# Fitting a minibinder to the loops of aminoacrylate peracid reductase

The binder covers a patch of loops on aminoacrylate peracid reductase: a stretch near the N-terminus rich in proline and alanine, a neighbouring loop bearing leucine and methionine, and an arginine from later in the chain. The starting design, a helical minibinder of 93 residues, meets this surface with its second and third helices and the loop between them. It also touches the target's C-terminal tail.

Target sequence: MSRHVISTPGAPAAIGPYSQAIRTGDTLWMSGQIPLDPLSMQIVDGGIDAQAERVFGNMRAVIAAAGGSLDDIVKLSILLVDLGDFAKVNEIMSAHFRQPYPARSTYQVAALPRGARIEVEAIAVLKPSAGATPAQTGWRETFDQTKGQ

Starting binder sequence: MGSRRDRRTLRRLIRAYRRALRLARRYGATAHIRTLVMAIATRIRQVILAFQGKSDWTLATVRRALRTIRALLRLLFRAIRKQKRRVRRRRRR

Co-folded model of the target and the binder:
Amino acid sequence: MSRHVISTPGAPAAIGPYSQAIRTGDTLWMSGQIPLDPLSMQIVDGGIDAQAERVFGNMRAVIAAAGGSLDDIVKLSILLVDLGDFAKVNEIMSAHFRQPYPARSTYQVAALPRGARIEVEAIAVLKPSAGATPAQTGWRETFDQTKGQ
Amino acid sequence: MGSRRDRRTLRRLIRAYRRALRLARRYGATAHIRTLVMAIATRIRQVILAFQGKSDWTLATVRRALRTIRALLRLLFRAIRKQKRRVRRRRRR
Repeated sequence: MSRHVISTPGAPAAIGPYSQAIRTGDTLWMSGQIPLDPLSMQIVDGGIDAQAERVFGNMRAVIAAAGGSLDDIVKLSILLVDLGDFAKVNEIMSAHFRQPYPARSTYQVAALPRGARIEVEAIAVLKPSAGATPAQTGWRETFDQTKGQ
Repeated sequence: MGSRRDRRTLRRLIRAYRRALRLARRYGATAHIRTLVMAIATRIRQVILAFQGKSDWTLATVRRALRTIRALLRLLFRAIRKQKRRVRRRRRR
């Protein structure tokens, strides 16, 4: 089974035994995102509004690195420390996603890492051309020439 | 092309990172310092893989990662300076 690691500096660095995402065939398995700023590695200031925006922004960066968009997400799970935030999260999600909407679960958890108020994990199904980016072909050829040895 | 300059940049950043690690060991690593250390290490590994042709990163992505490493290092040194002042204040009594 071939597994391709997806990574981007546009999303928070993986600081543990996990990848930002793994692609197998056309399926993209995305790690849950909390509202870390990719540059500071701190939870963003503000309430649930700012945190949800950051999470969807981090997800967008990861899936873009795999050649997709949020429109390719088929299933996501929204983890909240307080279900009272549900309506606000729906509002923000509706601004980031278009119909048809992904399948979804939303539920309350006892805690999230770093005191985050929201975490979202997702599964996407990418179009065949989304995984074969021009950047991969051009960069690999250039690096191979300058790799040394 | 820009690969030679980019490799030189990474070497300078790695040297700065090693200096920060020595200081963090000396003054103690807070949770925030540890997070920054791990984030920088992750980015360095990713750039190295890209230089080896073992990733899908574009040249633009590599350069963004180098800028990210630099920004994280500035935050790490700031966090270390804050910790150093805290330790020295305790020693003065």

All structures and binding changes here are computed, and none has been checked by measurement. Each variant is made from the running best and compared with it, and every mutation is in the binder.

## 1. W57H

Where does W57H stand relative to the starting design in binding the target?

Far behind it, by prediction. W57, in the loop between helices 2 and 3, lies against the target's S7 and P9 and hydrogen-bonds to S7 and, through its own backbone, to W139. With histidine there, no reliable binding pose emerges. The smaller, more polar ring probably cannot cover the proline as tryptophan does.

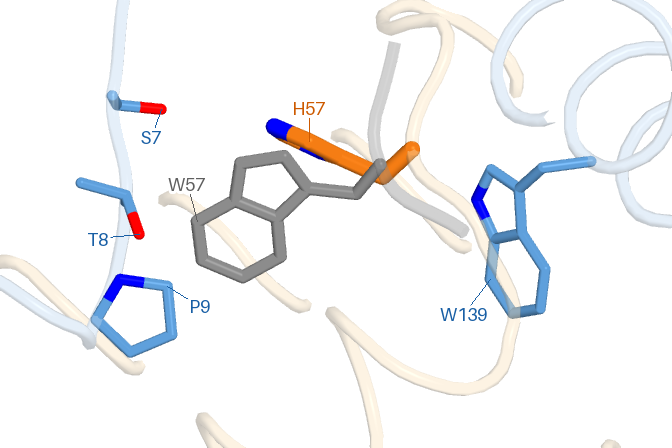
W57H is laid onto the earlier pose near target S7, T8, P9 and W139, with the old side chain gray, the new one orange and target residues blue. In every panel, a dashed line is a polar contact in that particular model; the text counts only contacts that most of the models share.

## 2. M38W

Is M38W bad news for binding?

Yes, the prediction is very bad news. M38 on helix 2 rests against the target's I15, while the tryptophan variant finds no convincing placement. Both side chains are hydrophobic, so shape is the likely problem: methionine can bend around a branched isoleucine, and a broad, rigid ring cannot.

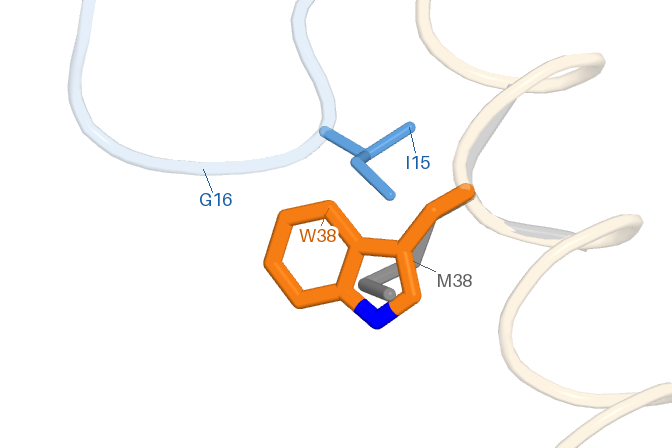
M38W is overlaid on the earlier pose beside target I15 and G16.

## 3. A65S

After A65S, does the binder bind the target more or less avidly?

Less avidly, the modelling suggests. A65 on helix 3 touches the target's P9, and with serine the pose becomes uncertain. The added hydroxyl may be unwelcome against a nonpolar proline ring that offers it no hydrogen bond.

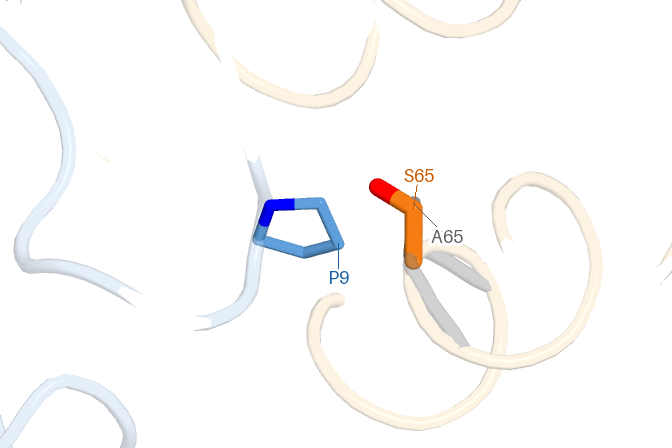
A65S is placed on the earlier pose next to target P9.

## 4. A39N

Consider A39N. Does it raise, lower or preserve binding?

It lowers predicted binding sharply. A39 on helix 2 sits against the target's M41, and asparagine leaves the complex without a dependable pose. Alanine lets a helix approach closely, so the larger, polar amide plausibly lacks room.

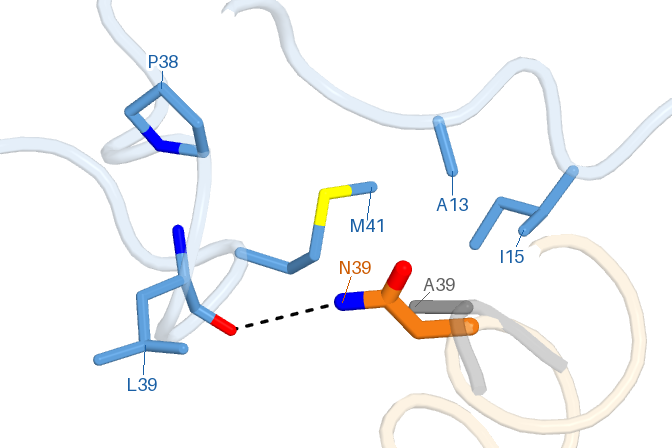
A39N is shown among target A13, I15, P38, L39 and M41.

## 5. R43N

Does R43N reduce how well the binder holds onto the target?

Yes, the computed hold is greatly reduced. R43 on helix 2 hydrogen-bonds to the backbone of the target's T8 and A11 while lying along P9 and A13. The variant has no trustworthy pose. Arginine suits a loop with exposed backbone carbonyls, and asparagine is probably too short to reach them. The starting design remains the running best.

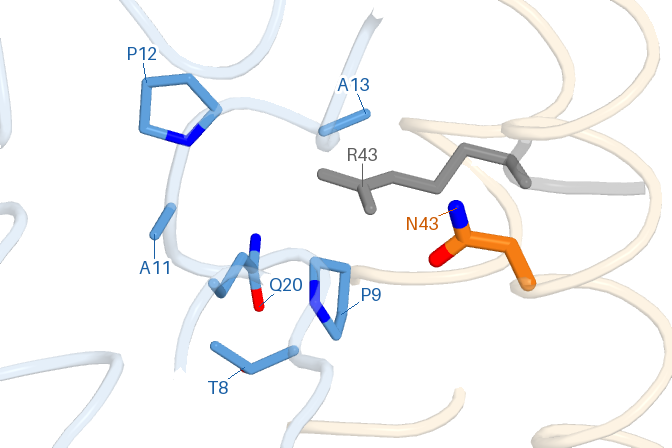
R43N is shown with target T8, P9, A11, P12, A13 and Q20.

## 6. L49E

Is the L49E variant a stronger or weaker binder than the running best?

Stronger, as predicted, and it becomes the running best. Neither leucine nor glutamate at this helix 2 position keeps a steady contact with the target. The pose shifts, and the binder's A50 leaves the target's W139. The contacts do not explain the gain, though an acidic residue might act indirectly in so arginine-rich a binder.

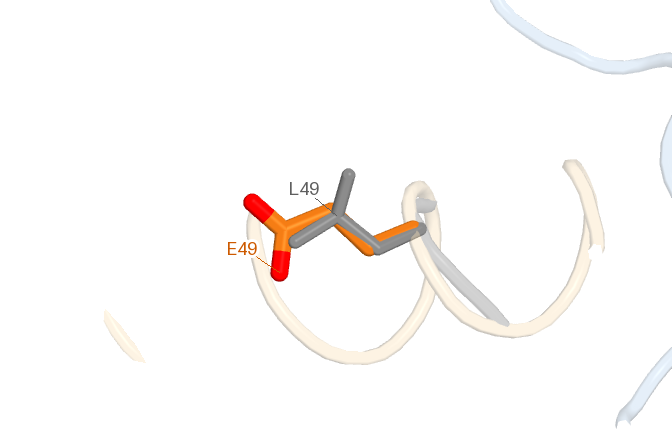
L49E is shown with the old binder laid onto the new pose and no target residue near enough to draw.

## 7. R64L

Where does R64L stand relative to the running best?

Ahead of it in predicted binding, so it joins L49E. Position 64 on helix 3 touches the target's P9 both before and after, and the binder's L72 gains a contact with the target's S40. Leucine likely gives the proline ring a better nonpolar partner than a flexible, charged arginine does.

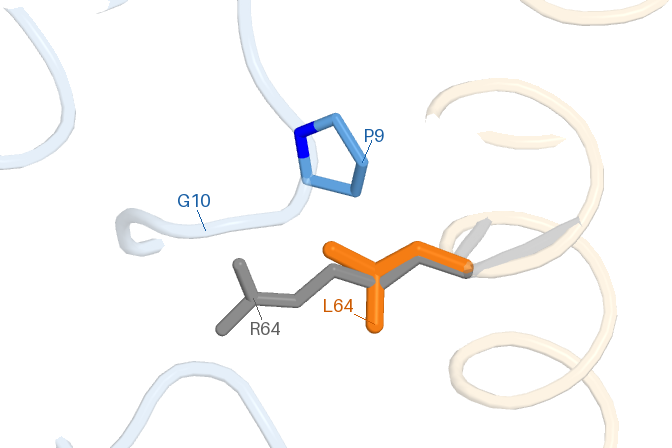
R64L is shown near target P9 and G10, with the old binder laid onto the new pose.

## 8. H32Q

Is H32Q bad news for the binder?

No, it is predicted to be neither good nor bad, and it is not kept. H32 on helix 2 leans on the target's Q42, which glutamine only grazes. Loosening this contact has little effect, suggesting that it bears little of the load.

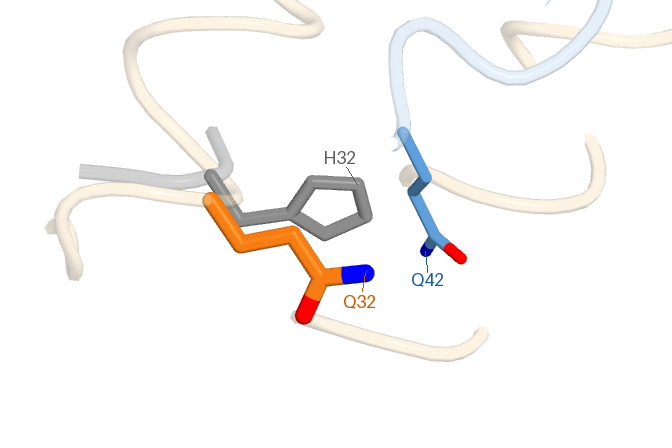
H32Q is shown beside target Q42.

## 9. T35I

Does T35I make binding more avid or less?

Apparently neither, as modelled binding looks unchanged. T35 on helix 2 touches the target's M41 and hydrogen-bonds to R114. Isoleucine, which has no hydroxyl, rests against I15 and R114 instead, while the binder's W57 stops leaning on the target's S7. New nonpolar contact may roughly offset the losses. Threonine stays.

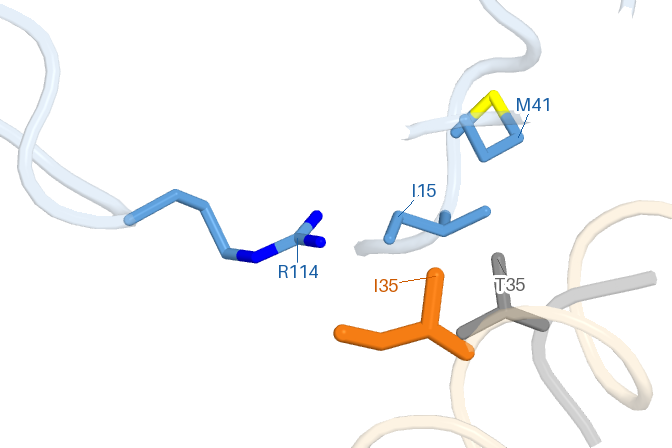
T35I is shown with target I15, M41 and R114.

## 10. G53D

Consider G53D. Is binding raised, lowered or preserved?

Preserved, according to the prediction. G53, in the loop after helix 2, just brushes R140 in the target's tail. Aspartate could in principle pair with that arginine, but it makes no lasting contact with the target. The mutation is not carried forward.

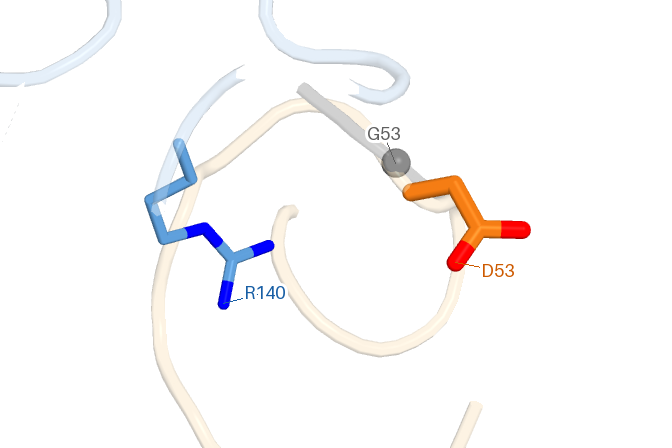
G53D is shown near target R140.

## 11. L72W

Does L72W weaken the binder's hold?

Yes, the hold is expected to be much weaker. L72 on helix 3 touches the target's S40. Tryptophan reaches A13, L39 and M41 and hydrogen-bonds to the backbone of L39. However, the binder's T42 loses the target's A13, and R43 loses its bonds to the T8 and A11 backbone. The bulky ring seems to win its contacts by disturbing more valuable ones on helix 2.

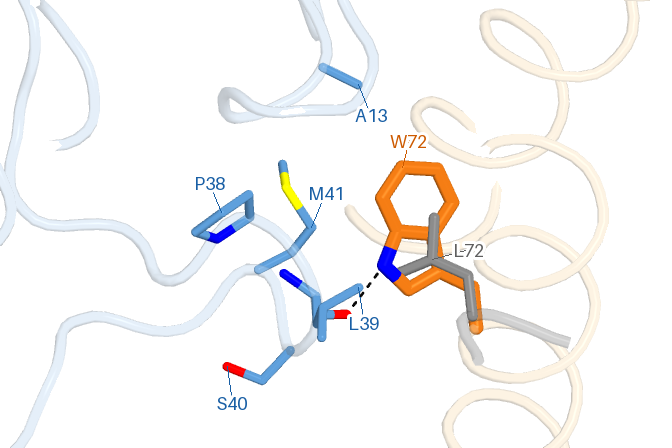
L72W is shown among target A13, P38, L39, S40 and M41.

## 12. L75H

Is L75H a stronger or weaker binder than the running best?

Stronger in the prediction, and it is carried forward with L49E+R64L. Histidine on helix 3 keeps leucine's contact with the target's S40, and the binder's T35 gains one with the target's I15. A polar ring may suit the serine better than leucine does, although no new hydrogen bond appears to support that idea.

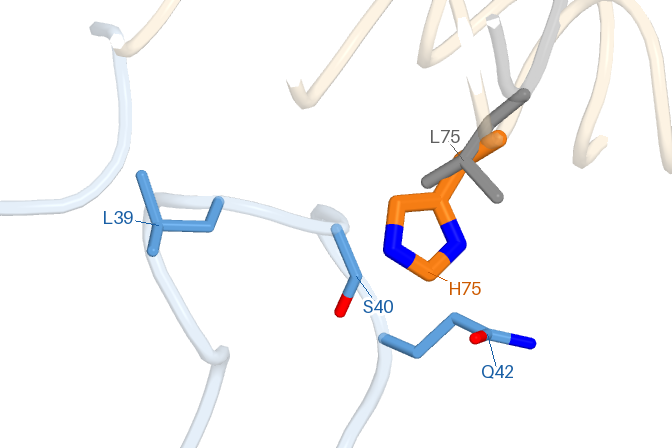
L75H is shown with target L39, S40 and Q42.

## 13. A39S

Where does A39S stand against the running best?

Level with it in computed binding, so alanine stays. The contact with the target's M41 gives way to light touches on A13, I15 and M41. Serine is polar like asparagine but much closer to alanine in size, which suggests that size is the main constraint here.

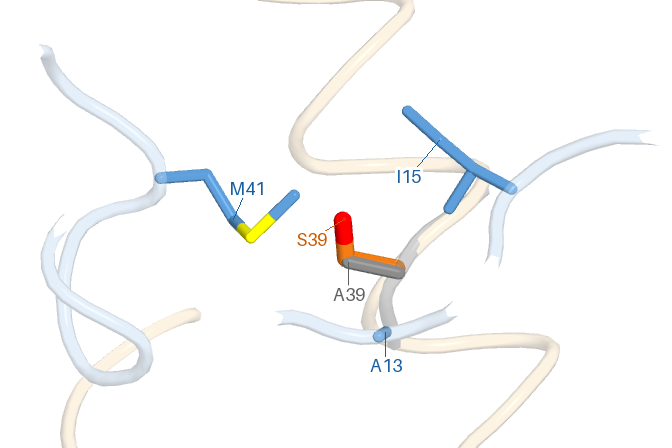
A39S is shown with target A13, I15 and M41.

## 14. L72Y

Is L72Y bad news for binding?

Yes, the modelled news is bad. L72 now rests against the target's L39 and S40. Tyrosine touches L39 and M41 and hydrogen-bonds to the backbone of P38, but the binder's A39 loses the target's M41. As with tryptophan, an aromatic side chain appears to gain a hydrogen bond at the expense of helix 2's fit. Leucine stays.

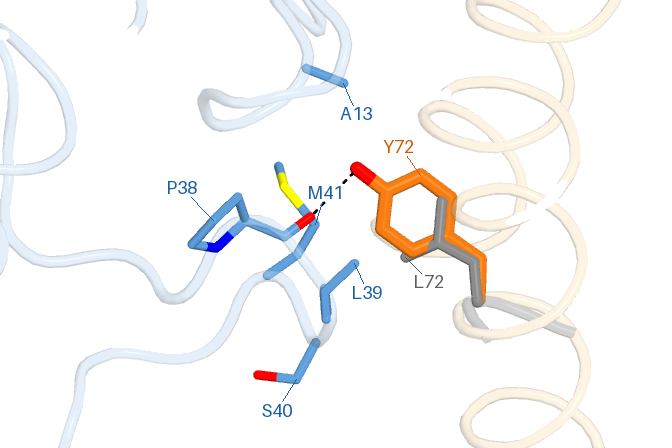
L72Y is shown near target A13, P38, L39, S40 and M41, with the old binder laid onto the new pose.

## 15. F51M

After F51M, is the target bound more or less avidly?

Neither, it seems from the prediction. F51 on helix 2 touches the target's F143 in the starting design, but has no persistent target contact in the running best. Methionine has none either, so the swap presumably has little to act on, and it is set aside.

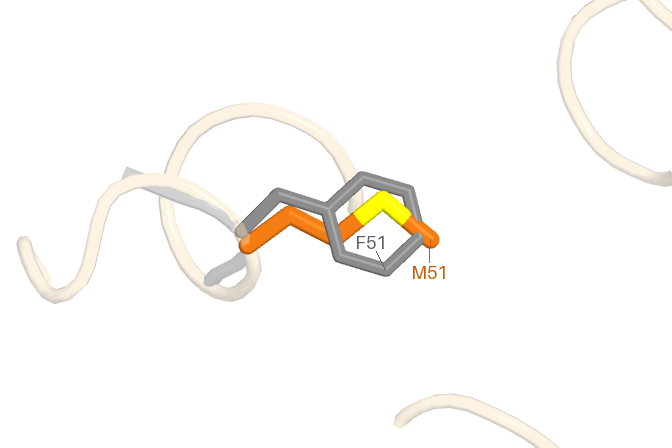
F51M is shown with the old binder laid onto the new pose and no target residue within drawing range.

## 16. A65R

Consider A65R. Does it raise, lower or preserve binding?

It lowers computed binding greatly. Alanine fits against the target's P9, whereas arginine yields no credible pose. Taken with the serine result, this points to a snug, nonpolar spot that dislikes a hydroxyl and has no room for a long, charged side chain.

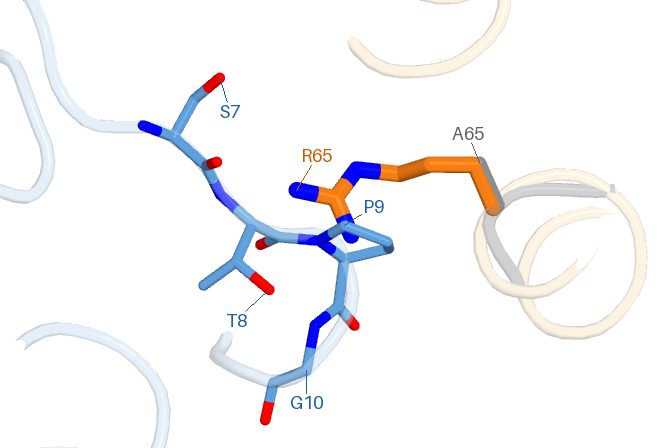
A65R is overlaid on the earlier pose near target S7, T8, P9 and G10.

## 17. A39K

Does A39K reduce the binder's hold on the target?

Yes, the predicted hold falls steeply. With lysine replacing the alanine that meets the target's M41, the binder cannot be placed with confidence. Serine is tolerated here while asparagine and lysine are not, so the space probably admits only small side chains.

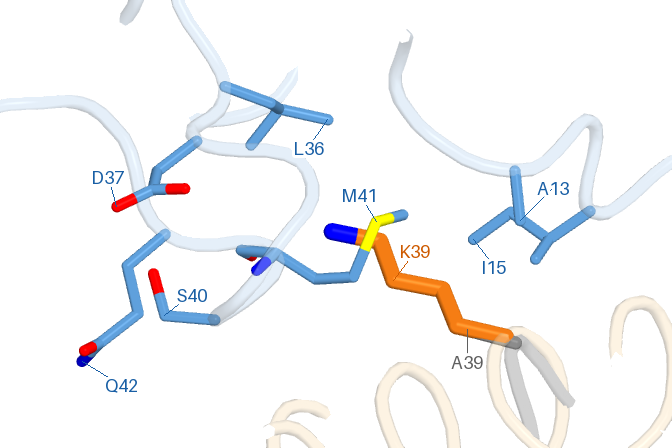
A39K is laid onto the earlier pose among target A13, I15, L36, D37, S40, M41 and Q42.

## The resulting design

The best design overall is L49E+R64L+L75H. It is predicted to bind far better than the start, with a confidently modelled interface that no longer includes the target's tail.

Final binder sequence: MGSRRDRRTLRRLIRAYRRALRLARRYGATAHIRTLVMAIATRIRQVIEAFQGKSDWTLATVRLALRTIRALLRHLFRAIRKQKRRVRRRRRR

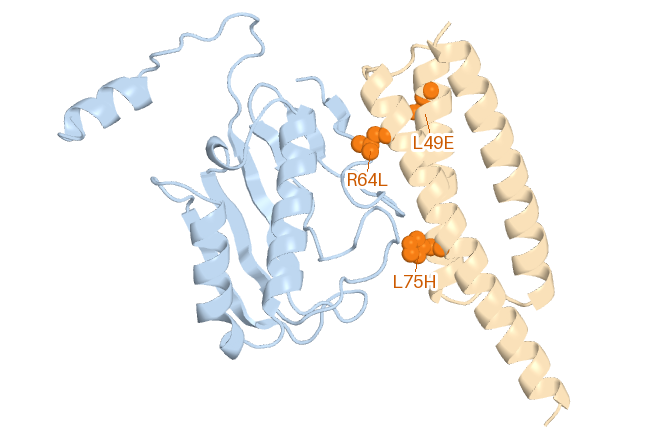
The final complex is shown with the target pale blue, the binder pale orange and side chains that differ from the start as orange spheres.

## What does this target want from a binder?

The predictions favor a close, largely nonpolar fit around the target's P9. The binder surrounds it with a large aromatic at 57, leucine at 64 and alanine at 65, together with T61. They also favor arginine at 43, long enough to bond to the backbone of the target's T8 and A11.

Against the target's I15 and M41, they favor flexible methionine at binder position 38 and a small residue, alanine or serine, at 39. Beside the target's L39 and S40, leucine is preferred at 72 and histidine at 75. Glutamate at 49 is favored without any steady contact, while binder positions 32, 35, 51 and 53 tolerate the substitutions tried.

The predictions argue against shrinking the binder's W57 or R43, adding bulk at 38, 39 or 65, and placing even a small polar group at 65. They also disfavor large aromatics at 72, whose new hydrogen bonds come with lost contacts elsewhere.